The target is an NADH:ubiquinone oxidoreductase-like 20kDa subunit domain-containing protein from unclassified Candidatus Bathyarchaeota.

Target sequence: MARILLIGLAGDSGCQVASLGLHEALVEILAANEPVYAPTLIDAKEIPADIDVALVEGGIRNTHEEEVIKEIREKSKVVIALGACAAFGGIPGLANLRDGGQLMELIYSNHRGTDRGTIPTHLESLPEQHPIKHFVKVDYTIPGCPPEVTDIAGTLTSLLGGKEPPVNMTQVCDDCPRKRLGEYDVNLKRIHEDIPDPDRCLLEQGYFCMGPATMGGCGAPCPQSGNTCEGCRGKCLEVDDQGLAMIDAMTGLLTQLREGFDPNTYSGMLYRFTYAESMISELARRK

Starting minibinder sequence: GPEEPSDEEYEEIEEMAEEALEEMEEEGIISEDEKEEVIEKLENGEAVIYLLKTGSRFIFIVLEDDDSVRIYVFRIDDDRGVALFVITFPQR

Computed backbone of the complex, before any changes:
């Protein structure tokens, strides 16, 4: 019997642990163990002692949350970053870009398939958000926005059984059923410009799909439904930076598309979920 | 993560960075004036070179303008030329 903490920190856009807790596999795991405090909102309650496994969702955006995560680390044997916000910073971490209305306007105005054409006026005052690994050691990460329930259940089952969680060495493209012909259209496209062929690789058709640089295991539901991968599962294992890995994967294509590809135009797509952990953001902050 | 080159490797890495800047200018990614500015700032210590050695090798030139940070990103490929990009991050 293990003491399992379920807690949400910056919960604006993260997964909803309560929704996931209704899944039958998770209910069975929690019923066989000792679930301790799982607030959907942070209040001034004391963190329980002697936690075996802490599942933490949400990122860190203020000093109170930083103190909470440090206390969780001290009181827990294992800390798991749950979801893209906790693991990588998530979409809120993209707002960590310094006041650059042009760059933020580019990101919001040029989102593929987006219905957002207006930059929110409050973005210049958004708090800086970090993944929890910025402040404490994180033992495991369960990626996604939202994370997959089967990943959560599988990770807990392994850890409670005294085993390491399974490691996914694949990329989203390995899950994708679309055909890859090895031929690329030479111009990048936005989804609304044409109707994509339903059976062919979206990237080969010129739609900016993050599949080659994104950790697999989700089953590629976005490409299957006609939408490009947005990278919510973060970088593949042994990759240092998701955006650079995507640029690397596209090296031959980028040579042909240089006049049509500006990394500043696509920085929001390259780092939609992982900007806060990126090497690029780290280098920018060193100055 | 990315690190400044060691004293032993700095000259080699700086030469690669300058060659990549020449290629950037030749390909029209940056102007001749911008290329000369970046090289001058490297010589003056106003720009910093970082090197990533794990996996694919990248060279970064980082410099700060009044209201932005420019990061020049070069891929090092023993068999092929460098895929070259400039990324600008607003600072304020």
């Amino acid at each position: 019997m293990a003491r399992i903490l379920l807690i949400g920190l910056a919960g604006d856009s993260g997964c909803q642990v309560a929704s996931l807790g209704l899944h039958e596999a998770l209910v069975e795991i929690l019923a066989a163990n000792e679930p301790v405090y799982a607030p959907t909102l942070i209040d001034a309650k004391e963190i329980p002692a002697d936690i075996d496994v802490a599942l933490v969702e949400g990122g860190i955006r203020n000093t109170h949350e930083e103190e909470v995560i440090k206390e969780i680390r001290e009181k827990s044997k294992v800390v798991i970053a749950l979801g893209a916000c906790a693991a990588f910073g998530g979409i809120p971490g993209l707002a960590n870009l310094r006041d650059g209305g042009q760059l933020m306007e580019l990101i919001y105005s040029n989102h593929r398939g987006t219905d957002r054409g207006t930059i929110p006026t409050h973005l210049e005052s958004l708090p800086e958000q970090h993944p929890i690994k910025h402040f404490v050691k994180v033992d495991y990460t369960i990626p996604g926005c939202p994370p997959e329930v089967t990943d959560i259940a599988g990770t807990l089952t392994s850890l409670l059984g005294g085993k390491e969680p399974p490691v996914n060495m694949t990329q989203v493209c390995d899950d994708c059923p679309r055909k890859r012909l090895g031929e690329y259209d030479v111009n990048l496209k936005r989804i609304h410009e044409d109707i994509p062929d339903p059976d062919r690789c979206l990237l080969e058709q010129g739609y900016f799909c993050m599949g080659p640089a994104t950790m697999g295991g989700c089953g590629a539901p976005c490409p299957q439904s006609g939408n490009t991968c947005e990278g919510c599962r973060g970088k593949c294992l042994e990759v240092d930076d998701q955006g650079l890995a995507m640029i690397d994967a596209m090296t031959g294509l980028l040579t042909q598309l240089r006049e049509g590809f500006d990394p500043n135009t696509y920085s929001g797509m390259l780092y939609r979920f992982t900007y806060a952990e990126s090497m690029i953001s780290e280098l920018a902050r060193r100055k | 993560g990315p690190e400044e080159p060691s004293d032993e490797e700095y000259e080699e890495i700086e030469e690669m960075a300058e060659e990549a800047l020449e290629e950037m200018e030749e390909e029209g990614i940056i102007s001749e004036d911008e290329k000369e500015e970046v090289i001058e700032k490297l010589e003056n210590g106003e720009a910093v070179i970082y090197l990533l050695k794990t996996g694919s090798r990248f060279i970064f030139i980082v410099l700060e303008d009044d209201d932005s940070v420019r990061i020049y990103v070069f891929r090092i490929d023993d068999d092929r030329g460098v895929a070259l990009f400039v990324i600008t991050f607003p600072q304020r």

All structures and binding outcomes here are computed predictions, not measurements.

## Step 1: I87M and F89Y

Q: On the binder's fourth strand, I87 grazes target N264 and I280, while F89 rests against target L97, Y275, I280 and A284. What do I87M and F89Y do?

A: The modelled interface improves, and this design becomes the parent, the base for further swaps. M87 reaches target S267, Y89 keeps the old contacts except A284, and binder P90 meets target L97. Flexible methionine may fit better, but neither swap can be credited alone.

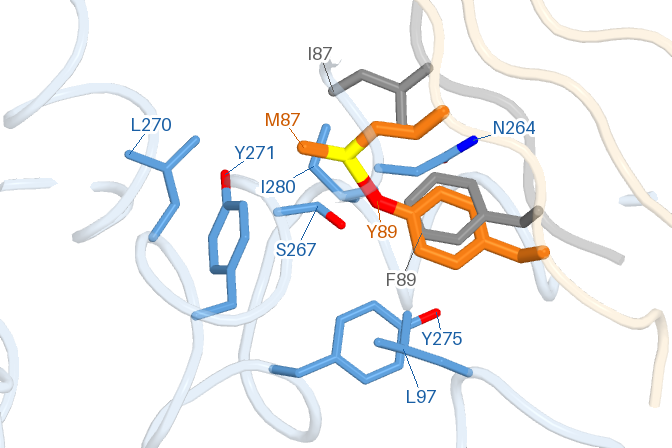
I87M and F89Y, with old side chains gray and new ones orange, near target L97, S267, Y275 and I280 in blue. The close-ups each come from a single predicted structure, whose polar contacts are dashed; some don't hold up in repeat predictions, and the text doesn't count them.

## Step 2: A83G and V86K

Q: On the same strand, A83 makes a backbone hydrogen bond to target R258, and V86 skims target P263 and N264. How do A83G and V86K fare?

A: Predicted affinity falls. K86 remains peripheral, while target R258 loses both that hydrogen bond and its salt bridge with binder E23. Glycine may loosen a stretch that holds R258 in this parent.

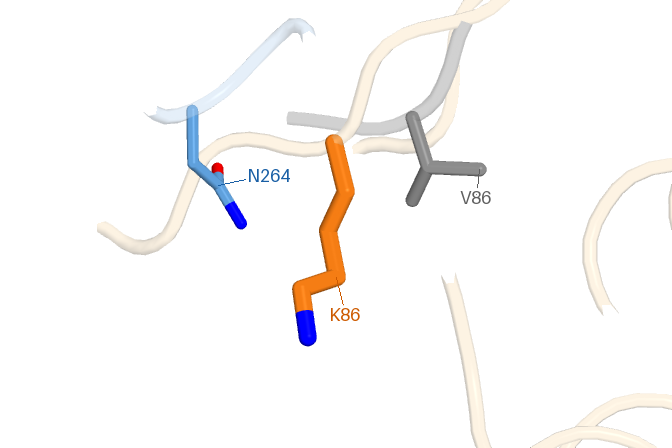
V86K beside target N264.

## Step 3: I29H and F60M

Q: Binder loop residue I29 leans on target R258, and F60, on the second strand, covers target L244, I280 and L283. What follows from I29H and F60M?

A: The design ranks lower. H29 only brushes R258, M60 retains just L283, and binder F58 and P90 lose target I247 and R98, respectively. Thinner hydrophobic packing is a plausible cause.

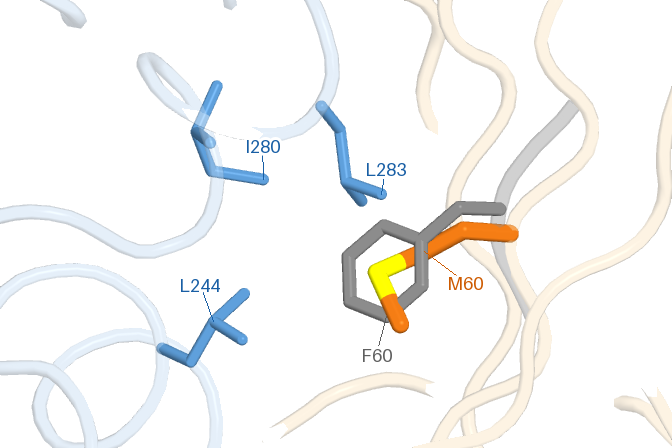
F60M facing target L244, I280 and L283.

## Step 4: Y50A and V69I

Q: Y50, on the binder's first strand, lies against target L283 and R286, and V69, on the third, meets target A284. What about Y50A with V69I?

A: The predicted loss is large. A50 hardly reaches L283, whereas I69 still meets A284. Removing the broad aromatic ring is the likelier cause, although the swaps are not separated.

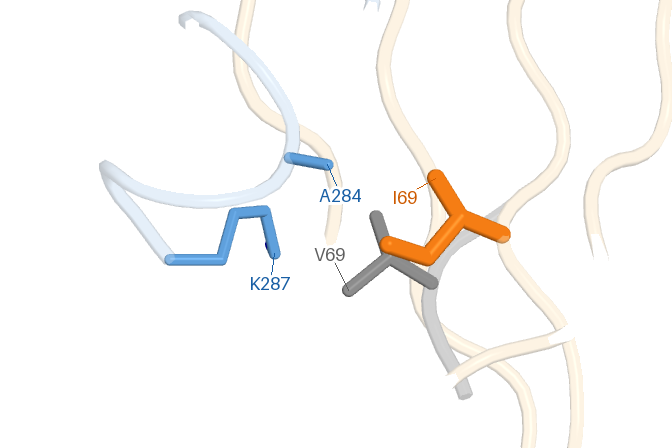
V69I near target A284 and K287.

## Step 5: Y89H

Q: Binder Y89 sits against target L97, Y275 and I280. What happens with Y89H alone?

A: Predicted affinity rises, making this the new parent. H89 hydrogen-bonds to target E128 and Y275 and nestles against Y275, S281 and A284. The binder repositions, giving up its R75 salt bridge to target D248. A compact ring that can donate and accept hydrogen bonds seems to suit this partly polar site.

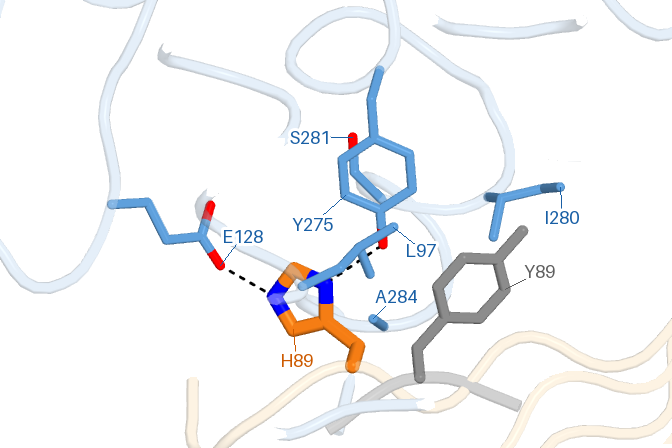
Y89H among target E128, Y275, S281 and A284.

## Step 6: F60A and R75E

Q: Binder F60 covers target L244, I280 and L283, while R75, on the third strand, now only skirts target I247, D248, T251 and L254. Where do F60A and R75E lead?

A: Predicted binding is essentially unchanged, and the parent stays. A60 keeps only a faint contact with L283, but the binder resettles: E75 forms a salt bridge with target R258, and binder L84 pairs backbones with target N264. These gains may offset the missing ring.

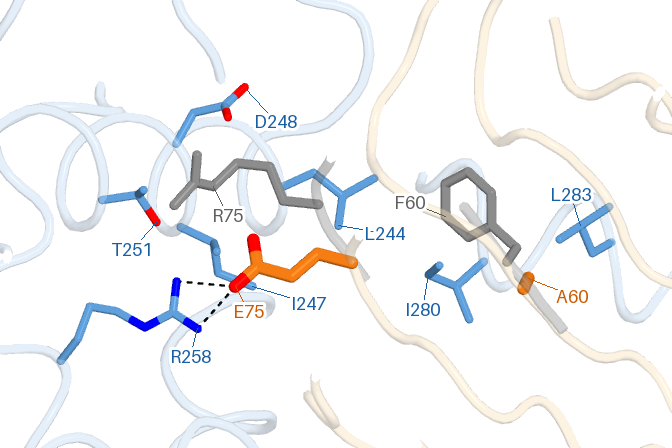
F60A and R75E with target L244, D248, R258, I280 and L283.

## Step 7: F60I and H89N

Q: Binder F60 occupies that same hydrophobic patch, and H89 bonds to target E128 and Y275. How does the design respond to F60I and H89N?

A: The modelled interface deteriorates sharply. In an altered pose, I60 holds only target L283, and N89 merely grazes target L97. Asparagine is polar but may lack histidine's reach, and isoleucine's reduced packing could add to the cost.

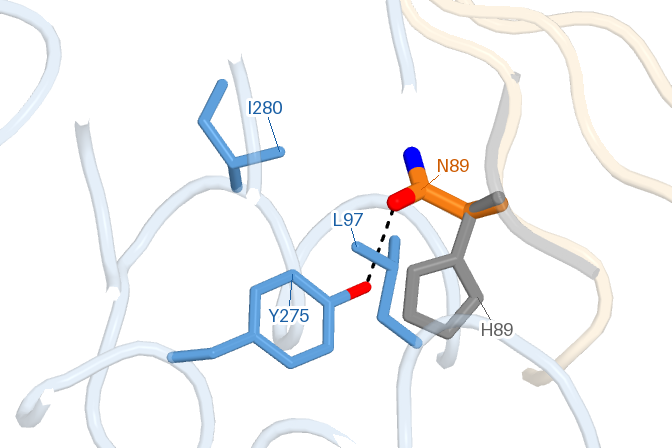
H89N near target L97, Y275 and I280, with the old binder laid onto the new pose.

## Step 8: A83G

Q: In the current parent, fourth-strand A83 has no lasting contact with the target. Does A83G alone matter?

A: The design ranks about level and is not kept. G83 brushes target R258, which gains a salt bridge with binder E27, while binder F85 and V86 lose contacts with target N264. The changes may cancel out.

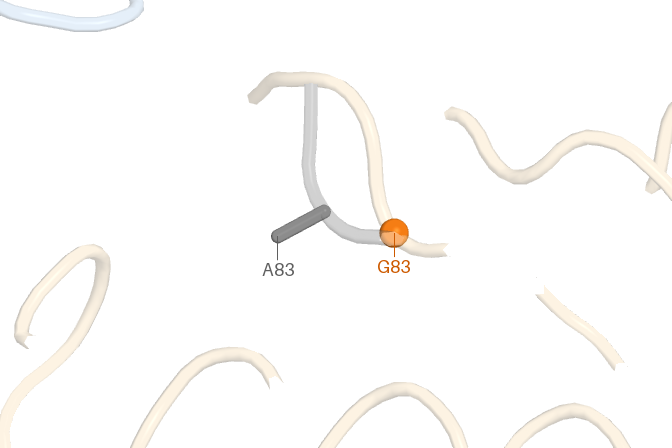
A83G, with no target residue close enough to draw.

## Step 9: A17G and V86K

Q: A17, in the binder's first helix, does not engage the target, and V86 makes a backbone hydrogen bond to target N264. What comes of A17G and V86K?

A: Predicted affinity holds about steady, so the parent remains. G17 stays out of contact and K86 keeps the bond, presumably because it needs no particular side-chain group.

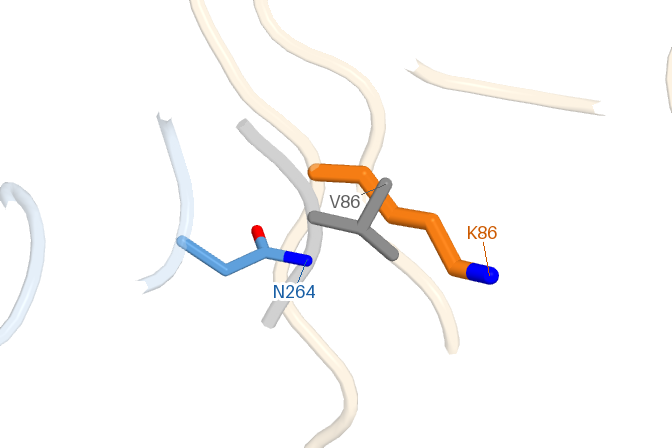
V86K next to target N264.

## Step 10: A47V and H89F

Q: Binder loop residue A47 has no stable target partner, while H89 bonds to target E128 and Y275. What do A47V and H89F bring?

A: Predicted binding is greatly reduced. F89 contacts target Y275, I280 and A284, but its ring cannot make histidine's hydrogen bonds. The binder moves, and its P2 loses hold of target M279, L283 and R286. Since V47 stays off the interface, suspicion falls on H89F.

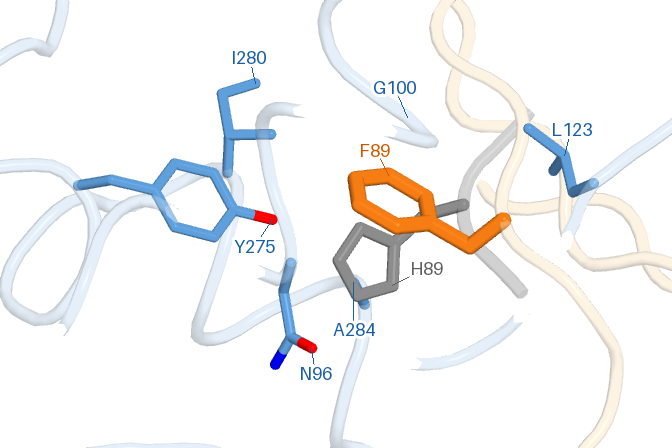
H89F near target Y275, I280 and A284, with the old binder superimposed on the new pose.

## Step 11: T54G and H89F

Q: Binder loop residue T54 lightly touches target D240. What if T54G accompanies H89F, again replacing the partner of target E128 and Y275?

A: This design ranks far lower. G54 has no lasting contact, F89 packs without hydrogen bonds, and the displaced binder loses its P2 and Y50 contacts with target L283. Two large losses sharing H89F suggest that a ring alone is not enough.

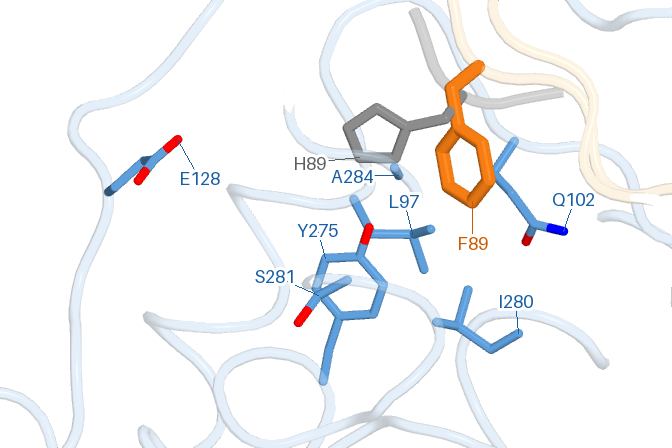
H89F among target L97, E128, Y275, I280 and A284.

## Step 12: Q91N

Q: Q91, in the binder's tail, makes no consistent target contact. What is the effect of shortening it through Q91N?

A: There is no clear predicted gain or loss, and the swap is left behind. N91 just grazes target K287, probably too lightly to matter.

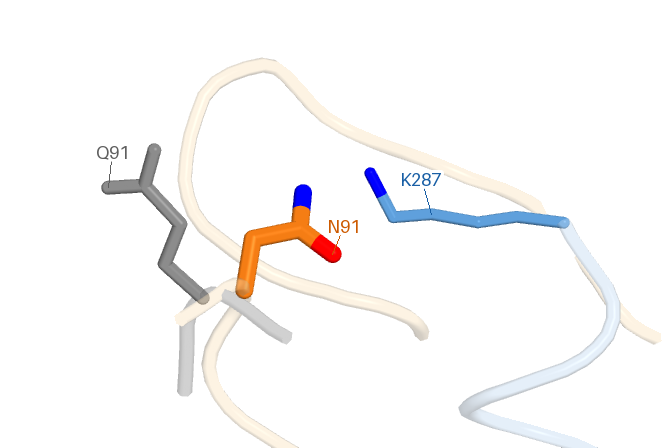
Q91N beside target K287.

## Step 13: P2Y

Q: In the binder's opening loop, P2 rests on target M279 and L283 and makes a backbone hydrogen bond to target R286. How does P2Y compare?

A: Predicted affinity falls. Y2 spreads over target M279, E282, L283 and R286, but the hydrogen bond disappears. Proline's rigidity may position the backbone in a way that extra surface cannot replace.

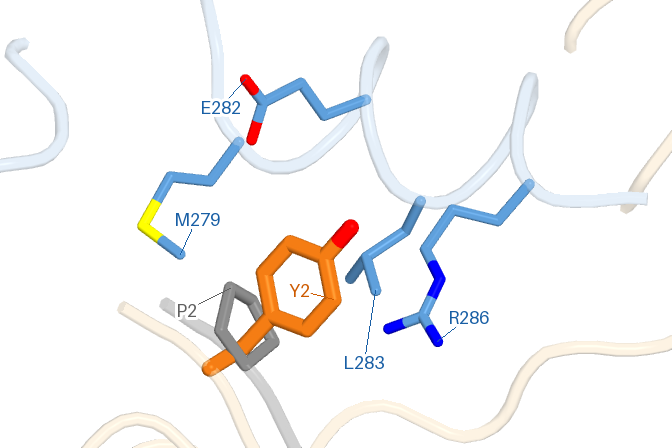
P2Y against target M279, E282, L283 and R286.

## Step 14: V86Y

Q: Binder V86 meets target N264 through a backbone hydrogen bond. What does V86Y change?

A: Predicted binding is about the same, and the parent is retained. Y86 finds no lasting contact and the bond is lost, suggesting that this position contributes little.

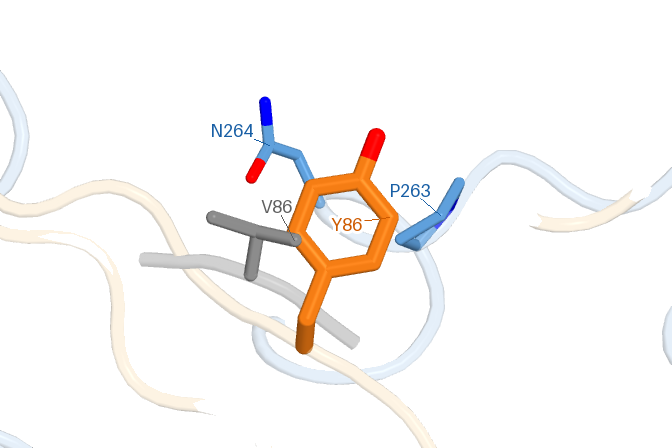
V86Y near target P263 and N264.

## Step 15: V69D and R92Q

Q: The binder's third-strand V69 sits against target A284 and K287, and its terminal R92 skims target E128. What results from V69D and R92Q?

A: The modelled interface deteriorates greatly. The binder docks differently, with D69 disengaged and Q92 against target K287. The cost of burying a charge where valine packs is a likely reason, though R92Q may contribute.

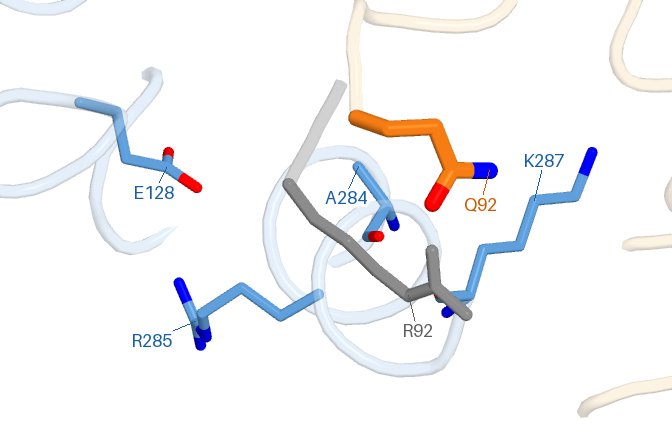
R92Q with target E128, A284, R285 and K287.

## The resulting design

The best design is the parent from step 5, which ranks far higher than the start and carries I87M and F89H, the latter by way of tyrosine.

Final sequence: GPEEPSDEEYEEIEEMAEEALEEMEEEGIISEDEKEEVIEKLENGEAVIYLLKTGSRFIFIVLEDDDSVRIYVFRIDDDRGVALFVMTHPQR

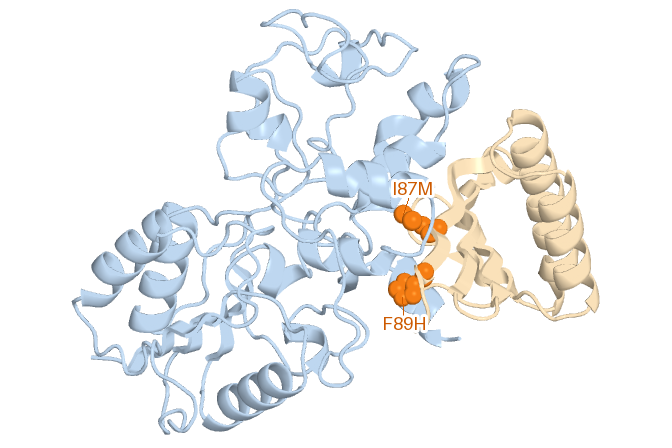
The whole final complex, with the target pale blue, the binder pale orange and side chains that differ from the start as orange spheres.

## What this target wants

The predictions favor binder strands that present hydrophobic side chains to the target's helices. Binder Y50, L52, F58, F60, V62, V69 and I71 cover the region around target L244, M279, I280, L283 and A284. Binder F85 extends this face toward target P263 and L270, and M87 toward target L97. The clearest preference is histidine at binder position 89, which combines packing with hydrogen bonds to target E128 and Y275. Proline is preferred to tyrosine at position 2, while positions 86 and 91 tolerate the swaps tried on the final parent.

Paired swaps argue, less directly, against phenylalanine or asparagine at binder position 89, alanine at 50 and aspartate at 69. The predictions also favor keeping the ring at 60, whose removal breaks even only alongside R75E and its salt bridge to target R258.